Reading a nanobody interface with TusB

The target is TusB from Alteromonadaceae, possibly one domain of the protein: MILHKLSHSPYSQKNFVSLLTRITDKDGILLTQDATYALSSTEYCQLLLKQTVNVYALEPDTIARGIQPVMSEIQLVDYAEFVTLALKYNNVISW

The starting binder is a nanobody (VHH): EVQLVESGGGVVQPGGSLRLSCVASRIILSLTNVAWYRQTPGNQRDWLATILTDGNIDYADSVKGRFTVSRDNAKNTVYLQMNSLRPEDTALYYCRDRYYDYWGQGTLVTVSS

Predicted starting complex, target first:
């Protein structure tokens, strides 16, 4: 089980969709930094949830960008919750 | 231990309706977000809807207008009302609490003529 930490905007990353295919349904996705812009698109949120049901976003990064998430199933986590979340997975991989 | 139990699944003809129940023990469902998912064999679980603690509900586009979520706090139960059922709605249906991320065992819905 791997927690995939994404940090680049889906709007600027050419191969965003193809990278998601490497994520298994046992894995988790954590949106950080500019990746949190995905939260403002129903299409991208649905695509993420299609890869795995374990999709999260870093709340401070979301707030810093003024993003209003369009889909409540993607859970916002603070830094303390991120640490707890990371302990659930064998590895954390940054993209 | 927290337990979620789905029920209400069965066989129904296309165009029919079913109401699924998600009953919880050792967790108060009005104090957590509760989501409904479904799964077909060989596929990942698909998100359908989430009811928030404040009562607001988000639906996936694929079920908006046909499925309705409700909560009965006195019975510690969340419902999924499914209308205008189609053969592609055939799946194992799960509820999930978002505070502990527990899942129920699923209830099978079969839509066939």
């Amino acid at each position: 089980m791997i927690l995939h930490k994404l940090s680049h905007s889906p709007y600027s990353q050419k191969n965003f969709v193809s990278l998601l295919t490497r994520i298994t349904d046992k894995d988790g996705i954590l949106l950080t930094q500019d990746a949190t812009y995905a939260l403002s698109s129903t299409e991208y949120c649905q695509l993420l949830l299609k890869q795995t049901v374990n999709v999260y976003a870093l709340e401070p990064d979301t707030i810093a960008r003024g993003i209003q998430p369009v889909m409540s199933e993607i859970q916002l986590v603070d830094y303390a919750e991120f640490v707890t979340l990371a302990l659930k997975y064998n590895n954390v991989i940054s993209w | 231990e927290v337990q979620l139990v789905e029920s209400g699944g069965g066989v129904v003809q296309p165009g029919g309706s079913l109401r699924l129940s998600c009953v919880a023990s050792r967790i108060i469902l009005s104090l957590t977000n509760v989501a409904w998912y479904r799964q077909t064999p060989g596929n990942q679980r698909d998100w359908l809807a989430t009811i928030l603690t404040d009562g607001n509900i988000d639906y996936a586009d694929s079920v908006k207008g046909r499925f309705t979520v409700s909560r009965d706090n006195a019975k510690n139960t969340v419902y999924l009302q499914m209308n205008s059922l189609r053969p592609e709605d055939t799946a194992l249906y799960y509820c999930r609490d978002r505070y502990y991320d527990y899942w129920g065992q699923g209830t099978l819905v079969t839509v066939s003529s």

The site centres on the target's loop residues V53, N54, S72 and E73, beside strand residues Y56 and Q75. From the binder's CDR3, R96 and R98 form salt bridges with target E73, and D101 hydrogen-bonds to target Y56. From CDR2, T50 hydrogen-bonds to target E73, while L52 and D58 meet target S72. The binder's framework adds Y37, Q44, D46, W47 and W103.

All structures and outcomes here come from a model, and none has been measured. Numbering is sequential along each chain, with no antibody scheme applied. Each mutant is built on, and compared with, the working design, the best one so far.

What follows from R to H at both positions 96 and 98, in CDR3?

Prediction: The mutant is a poorer predicted binder. Besides bridging to target E73, binder R96 hydrogen-bonds to target N54 and the V53 backbone, and binder R98 to target Q75 and the E73 backbone. The mutant cannot be placed reliably. Histidine is shorter and mostly uncharged, so it probably cannot keep this network.

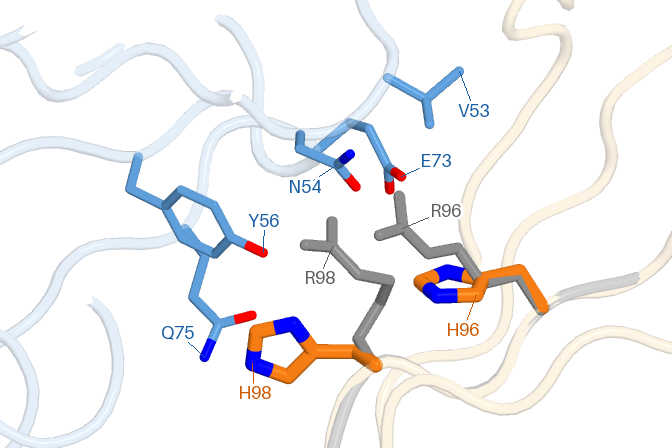
R to H at 96 and 98, overlaid on the earlier pose near target V53, N54, E73 and Q75, with old side chains gray, new ones orange and target residues blue. Only one of the repeated predictions is pictured each time, with dashes for its possible hydrogen bonds; a bond that most other predictions lack is treated as absent in the text.

What does R to D at position 96 do alone?

Prediction: The modelled interaction gets weaker, and no dependable pose emerges. A short, negative side chain replaces the positive partner of target E73, so attraction plausibly turns into repulsion.

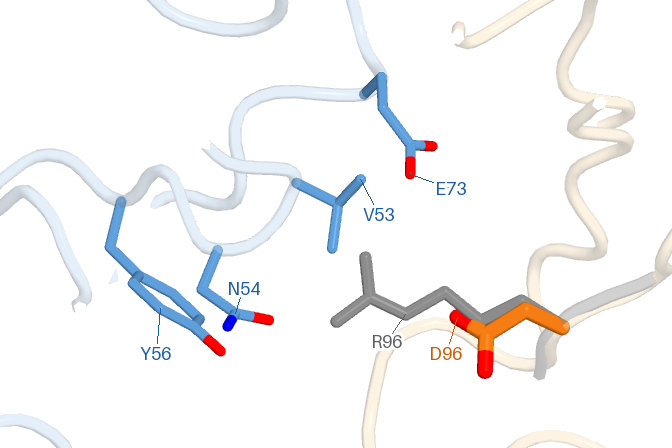
R to D at 96, overlaid on the earlier pose near target V53, N54 and E73.

How does the binder fare with R to T at position 98 and D to F at position 101, both in CDR3?

Prediction: Predicted affinity is lower, and the binding geometry is uncertain. Threonine cannot form a salt bridge with target E73, and phenylalanine's ring cannot replace the hydrogen bond to target Y56. Either loss could be responsible.

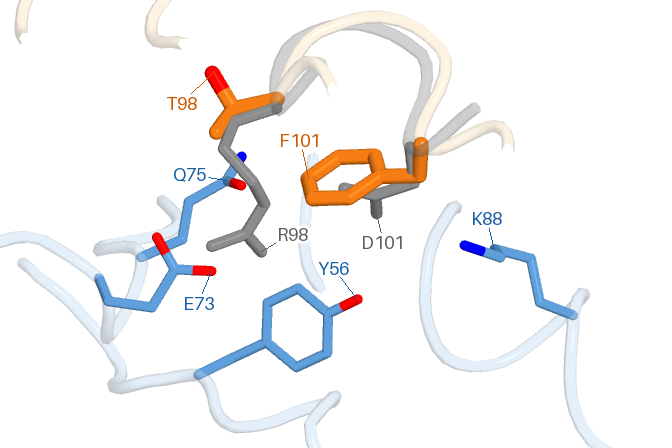
R to T at 98 and D to F at 101, overlaid on the earlier pose near target Y56, E73 and Q75.

What about T to Y at position 50, in CDR2, with R to G at position 98?

Prediction: This is a poorer predicted binder, with no settled placement. Both original residues bond to target E73. Tyrosine keeps a hydroxyl but carries it much farther out, and glycine has no side chain to offer, so E73 may lose both partners.

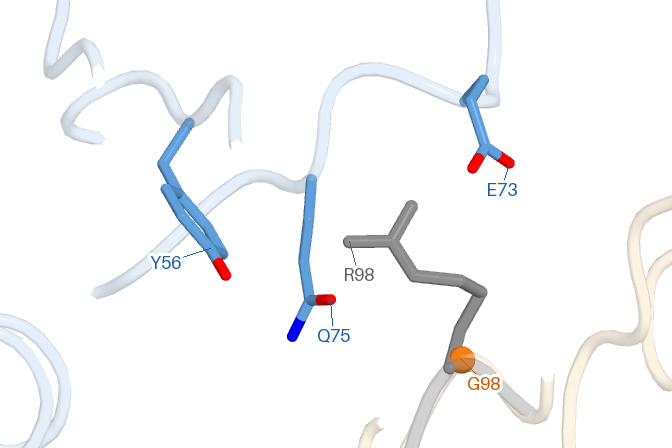
R to G at 98, overlaid on the earlier pose near target Y56, E73 and Q75.

What is the effect of R to I at position 98 alone?

Prediction: Predicted affinity falls, and the model finds no convincing pose. Binder R98 lies against target E73 as well as bonding to it and to Q75. Isoleucine offers only nonpolar surface, which suggests that arginine's charge, hydrogen bonding or reach matters here.

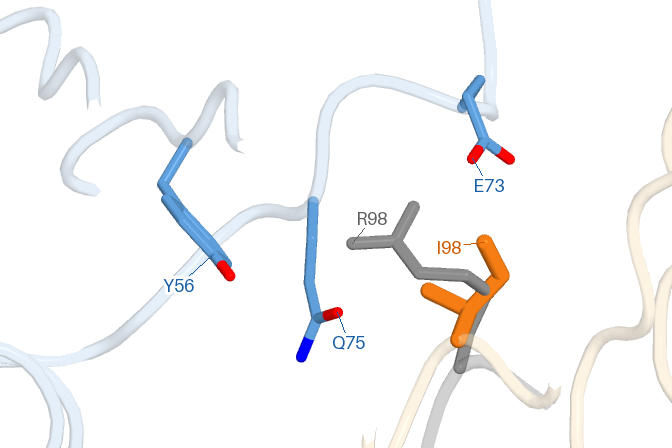
R to I at 98, overlaid on the earlier pose near target Y56, E73 and Q75.

What happens with D to G at position 58, in CDR2, plus R to K at position 98 and D to E at position 101?

Prediction: The modelled interaction weakens, leaving the pose in doubt. Glycine removes the side chain that hydrogen-bonds to target S72. The other replacements keep their charges but alter the geometry facing target E73 and Y56. Since all arrive together, lysine itself is not ruled out.

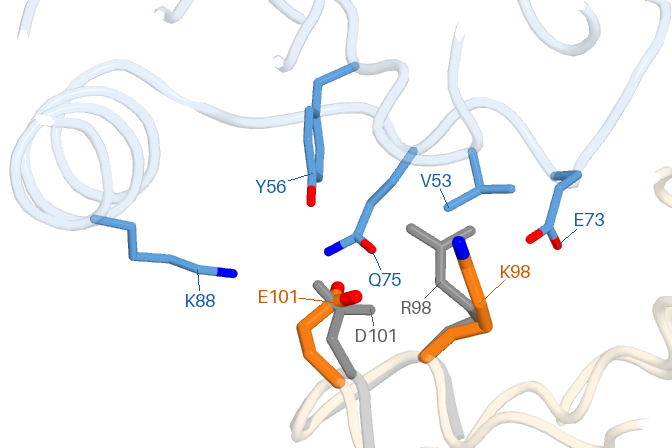
R to K at 98 and D to E at 101, overlaid on the earlier pose near target Y56, E73 and Q75.

What comes of L to Y at position 52, in CDR2, with D to M at position 101?

Prediction: The pair gives a poorer predicted binder that is not reliably docked. Tyrosine adds bulk where leucine rests against target S72, and methionine is a poor substitute for a carboxylate bonded to target Y56. Keeping both CDR3 arginines is evidently not enough.

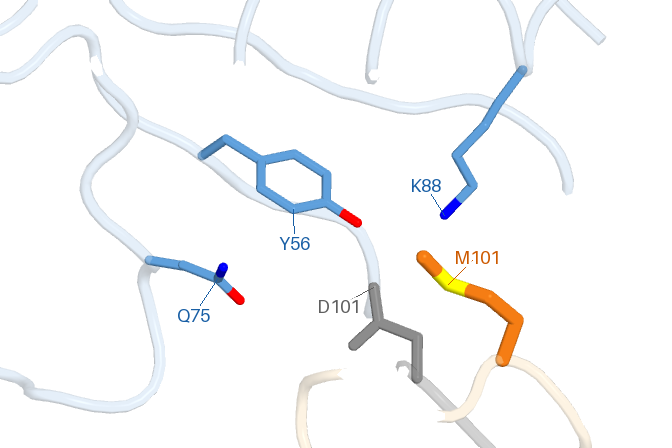
D to M at 101, overlaid on the earlier pose near target Y56, Q75 and K88.

What results from D to S at position 58, R to A at position 96 and R to F at position 98?

Prediction: Predicted affinity is lower, with no trustworthy pose. Serine may not reach target S72 as aspartate does, and neither alanine nor phenylalanine can pair with the charge of target E73. Losing the arginines is a likely cause, given the earlier single replacements.

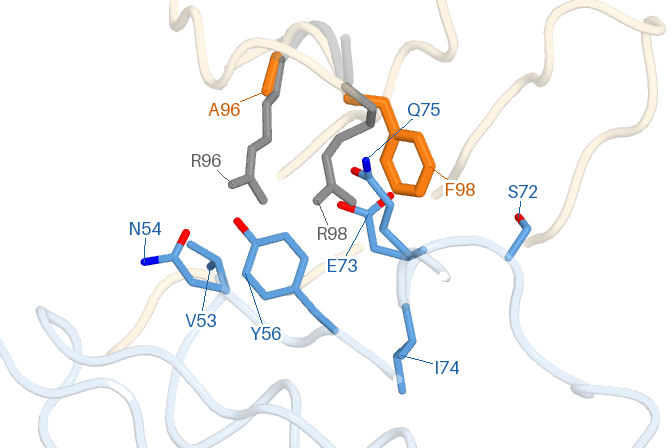
R to A at 96 and R to F at 98, overlaid on the earlier pose near target V53, N54, E73 and Q75.

What follows from L to E at position 31 in CDR1, L to Q at position 52 in CDR2 and Y to K at position 99 in CDR3?

Prediction: The mutant is a far better predicted binder and becomes the working design. Binder Q52 rests against target S72 as leucine did, while positions 31 and 99 have no persistent contact before or after. Elsewhere, binder W47 gains a hydrogen bond to target E73, and the backbone of binder Y100 gains one to target K88. Binder Q44 loses its bond to the target's Q51 backbone, and binder R98 loses its packing on target E73 and its bond to Q75. The interface may be settling more favorably, but no single replacement can be credited.

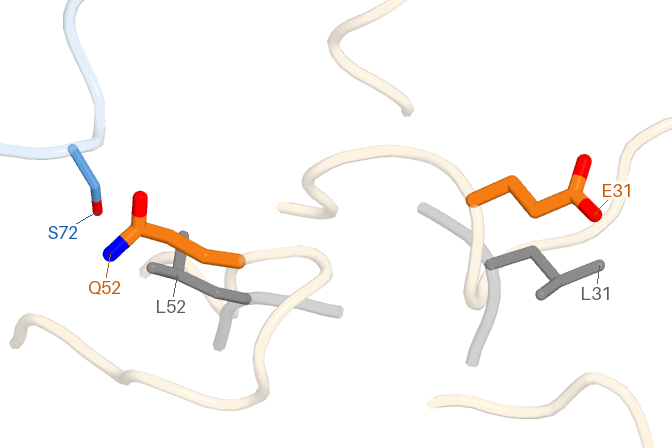
L to Q at 52 and L to E at 31, with target S72.

What does A to N at position 35, in CDR1, do?

Prediction: The modelled interaction gets much weaker, and the pose becomes unreliable. Alanine only grazes target E73. Asparagine could hydrogen-bond in principle, but its extra size may crowd the binder residues already gathered around that glutamate.

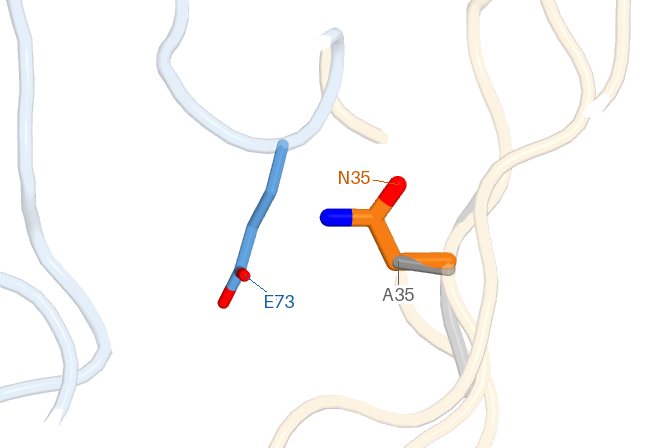
A to N at 35, with target E73.

How does D to N at the binder's position 54, in CDR2, turn out?

Prediction: Predicted affinity drops. The replacement removes a negative charge while keeping nearly the same shape. Neither residue makes lasting contact with the target, so the contacts do not explain the result.

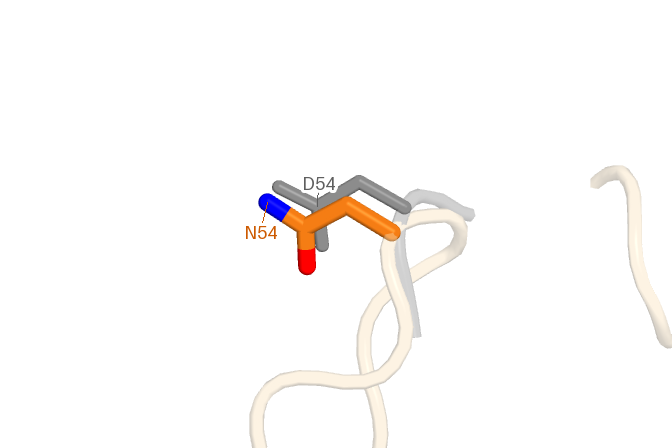
D to N at binder position 54, with no target residue close enough to draw.

What about T to N at position 50 with D to E at position 58, both in CDR2?

Prediction: This is a much poorer predicted binder, with no clear placement. Binder T50 sits against target S72 and bonds to E73, while binder D58 bonds to both the side chain and backbone of target S72. Both replacements stay polar but grow, hinting that exact fit matters for at least one.

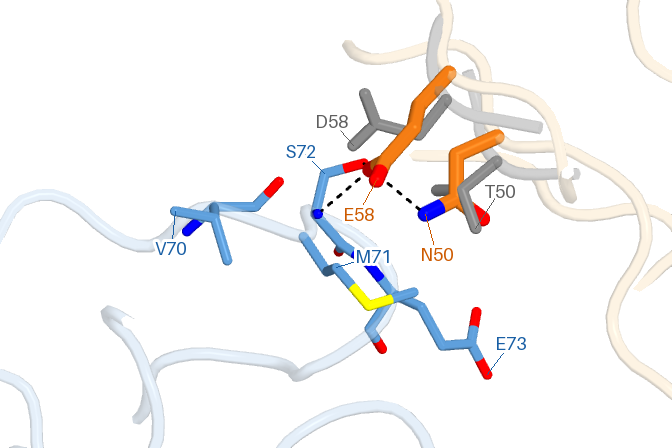
T to N at 50 and D to E at 58, with target V70, M71, S72 and E73.

What happens with I to S at position 28 and V to T at position 34, both in CDR1?

Prediction: The modelled interaction gets stronger, and the working design takes on both replacements. Each swaps a hydrophobic side chain for a hydroxyl-bearing one, but neither position steadily touches the target before or after. An indirect effect on the loop is possible, though the contacts offer no explanation.

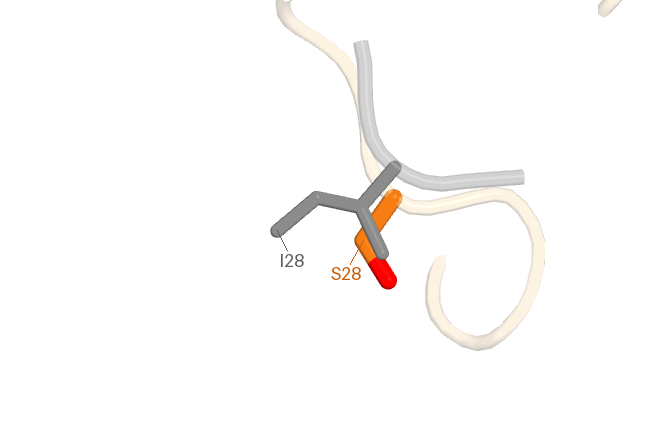
I to S at 28, with no target residue close enough to draw.

What is the effect of R to L at position 96?

Prediction: Predicted affinity is far lower. Arginine lies against target V53 and bonds to its backbone, to N54 and to E73, whereas leucine keeps no steady contact. The binder shifts, so that its Q44 loses contact with target D25 and the K50 backbone, and its W47 loses the bond to target E73. R96 thus appears to hold the wider interface in place.

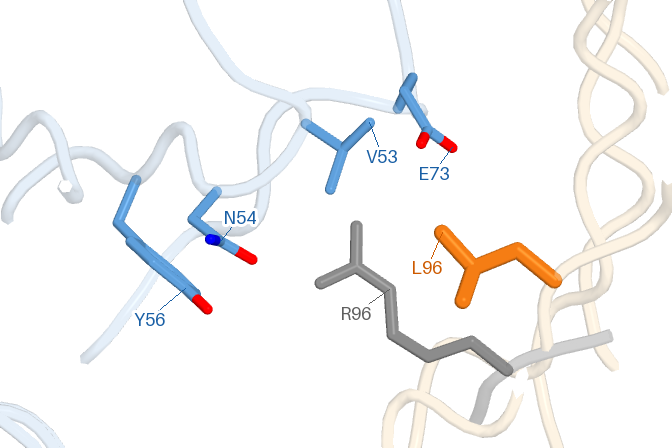
R to L at 96, with target V53, N54, Y56 and E73.

What does T to H at position 50 do alone?

Prediction: The mutant is a far poorer predicted binder and lacks a credible pose. Threonine fits against target S72 and E73 while hydrogen-bonding to the latter. Histidine's ring probably needs more room, in keeping with the earlier mutants carrying tyrosine or asparagine here.

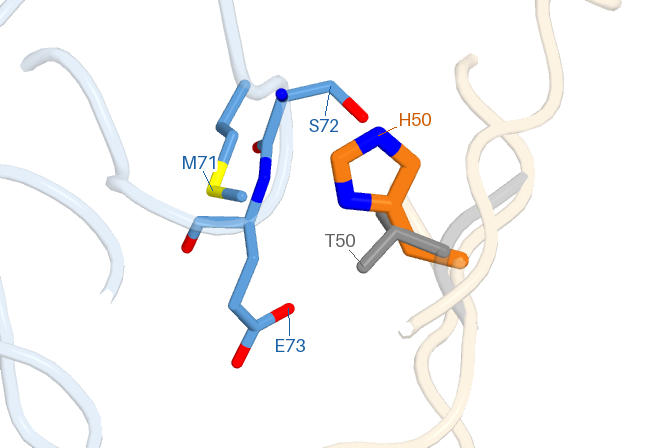
T to H at 50, overlaid on the earlier pose near target M71, S72 and E73.

What comes of R to W at position 96 with D to Y at position 101?

Prediction: The modelled interaction weakens sharply, and the docking is uncertain. Tryptophan lacks the charge that pairs with target E73, and tyrosine is much larger than the aspartate that touches and bonds to target Y56. Added aromatic surface does not seem to compensate.

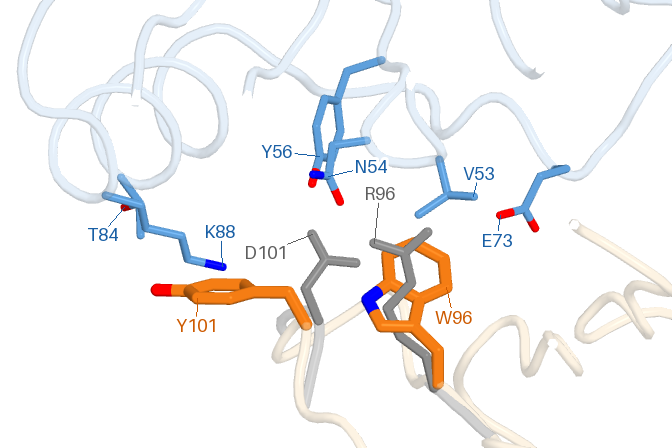
R to W at 96 and D to Y at 101, overlaid on the earlier pose near target V53, N54, Y56 and E73.

How does the binder fare with D to F at position 58, R to G at position 98 and Y to S at position 100, in CDR2 and CDR3?

Prediction: Predicted affinity falls steeply, with no dependable pose. Phenylalanine's ring cannot supply the hydrogen bonds to target S72, and glycine gives up the salt bridge to target E73 and the contact with Q75. Binder Y100 bonds to target K88 through its backbone, which serine could also do, so that replacement is harder to judge.

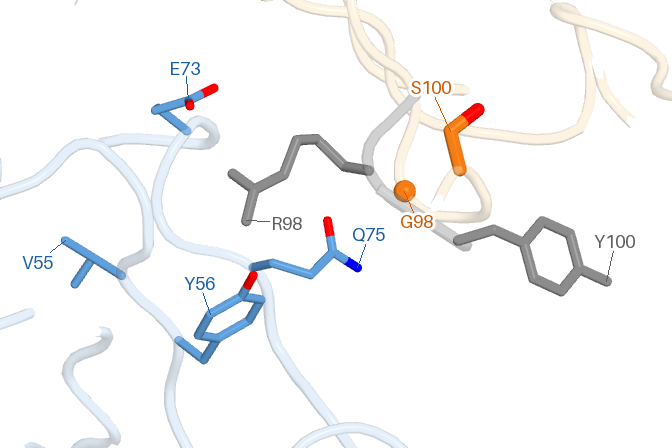
R to G at 98 and Y to S at 100, overlaid on the earlier pose near target V55, Y56, E73 and Q75.

What results from N to I at position 33, in CDR1, with R to G at position 96?

Prediction: The result is a much poorer predicted binder whose placement is unresolved. Binder N33 only brushes target S72 and Q75, and isoleucine makes that spot nonpolar. Glycine removes the arginine serving target V53, N54 and E73, which may be explanation enough.

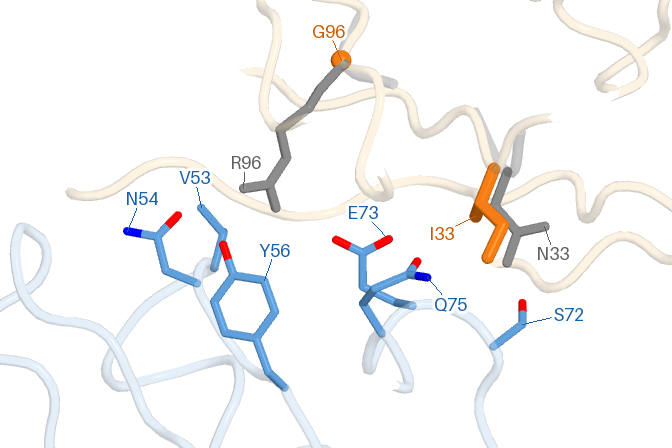
N to I at 33 and R to G at 96, overlaid on the earlier pose near target V53, N54, S72, E73 and Q75.

What follows from Q to D at position 52?

Prediction: Predicted affinity is higher, and the mutant becomes the working design. Glutamine rests against target S72, whereas the shorter aspartate only skims it, and binder N33 gains a hydrogen bond to the S72 backbone. Aspartate may give N33 room or help orient it.

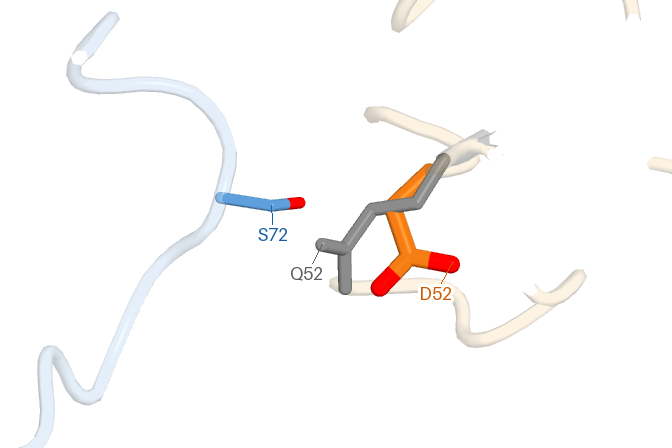
Q to D at 52, with target S72.

The best design overall carries S28, E31, T34, D52 and K99. It is a far better predicted binder than the start, and its interface is modelled with confidence: EVQLVESGGGVVQPGGSLRLSCVASRISLSETNTAWYRQTPGNQRDWLATIDTDGNIDYADSVKGRFTVSRDNAKNTVYLQMNSLRPEDTALYYCRDRKYDYWGQGTLVTVSS

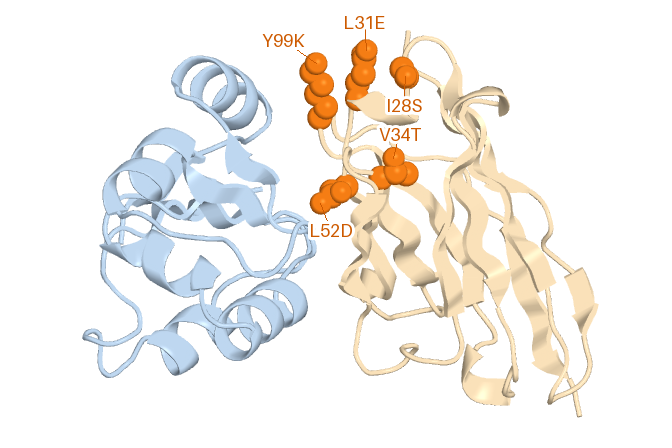
The whole final complex, with the target pale blue, the binder pale orange and side chains that differ from the start as orange spheres.

The predictions favor a binder built around target E73. Long, positive arginines at binder positions 96 and 98 pair with it, a small hydroxyl-bearing threonine at 50 and framework Y37 hydrogen-bond to it, and alanine at 35 seems to leave the room they need. Framework Y37, W47 and W103 provide aromatic packing across target L49, V53, M71 and E73, though these were never varied.

Around target S72, the predictions favor short polar side chains at binder positions 33, 52 and 58, with aspartate preferred to glutamine at 52. Binder D101 suits target Y56, but N33, D58 and D101 were only replaced alongside other residues, so their individual importance is less certain. Away from direct contact, the predictions favor keeping binder D54 and adopting S28, E31, T34 and K99, which were tested only in groups. The changes to avoid are replacing either arginine, especially with an acidic or hydrophobic residue at 96 or a hydrophobic one at 98, and enlarging positions 35 or 50.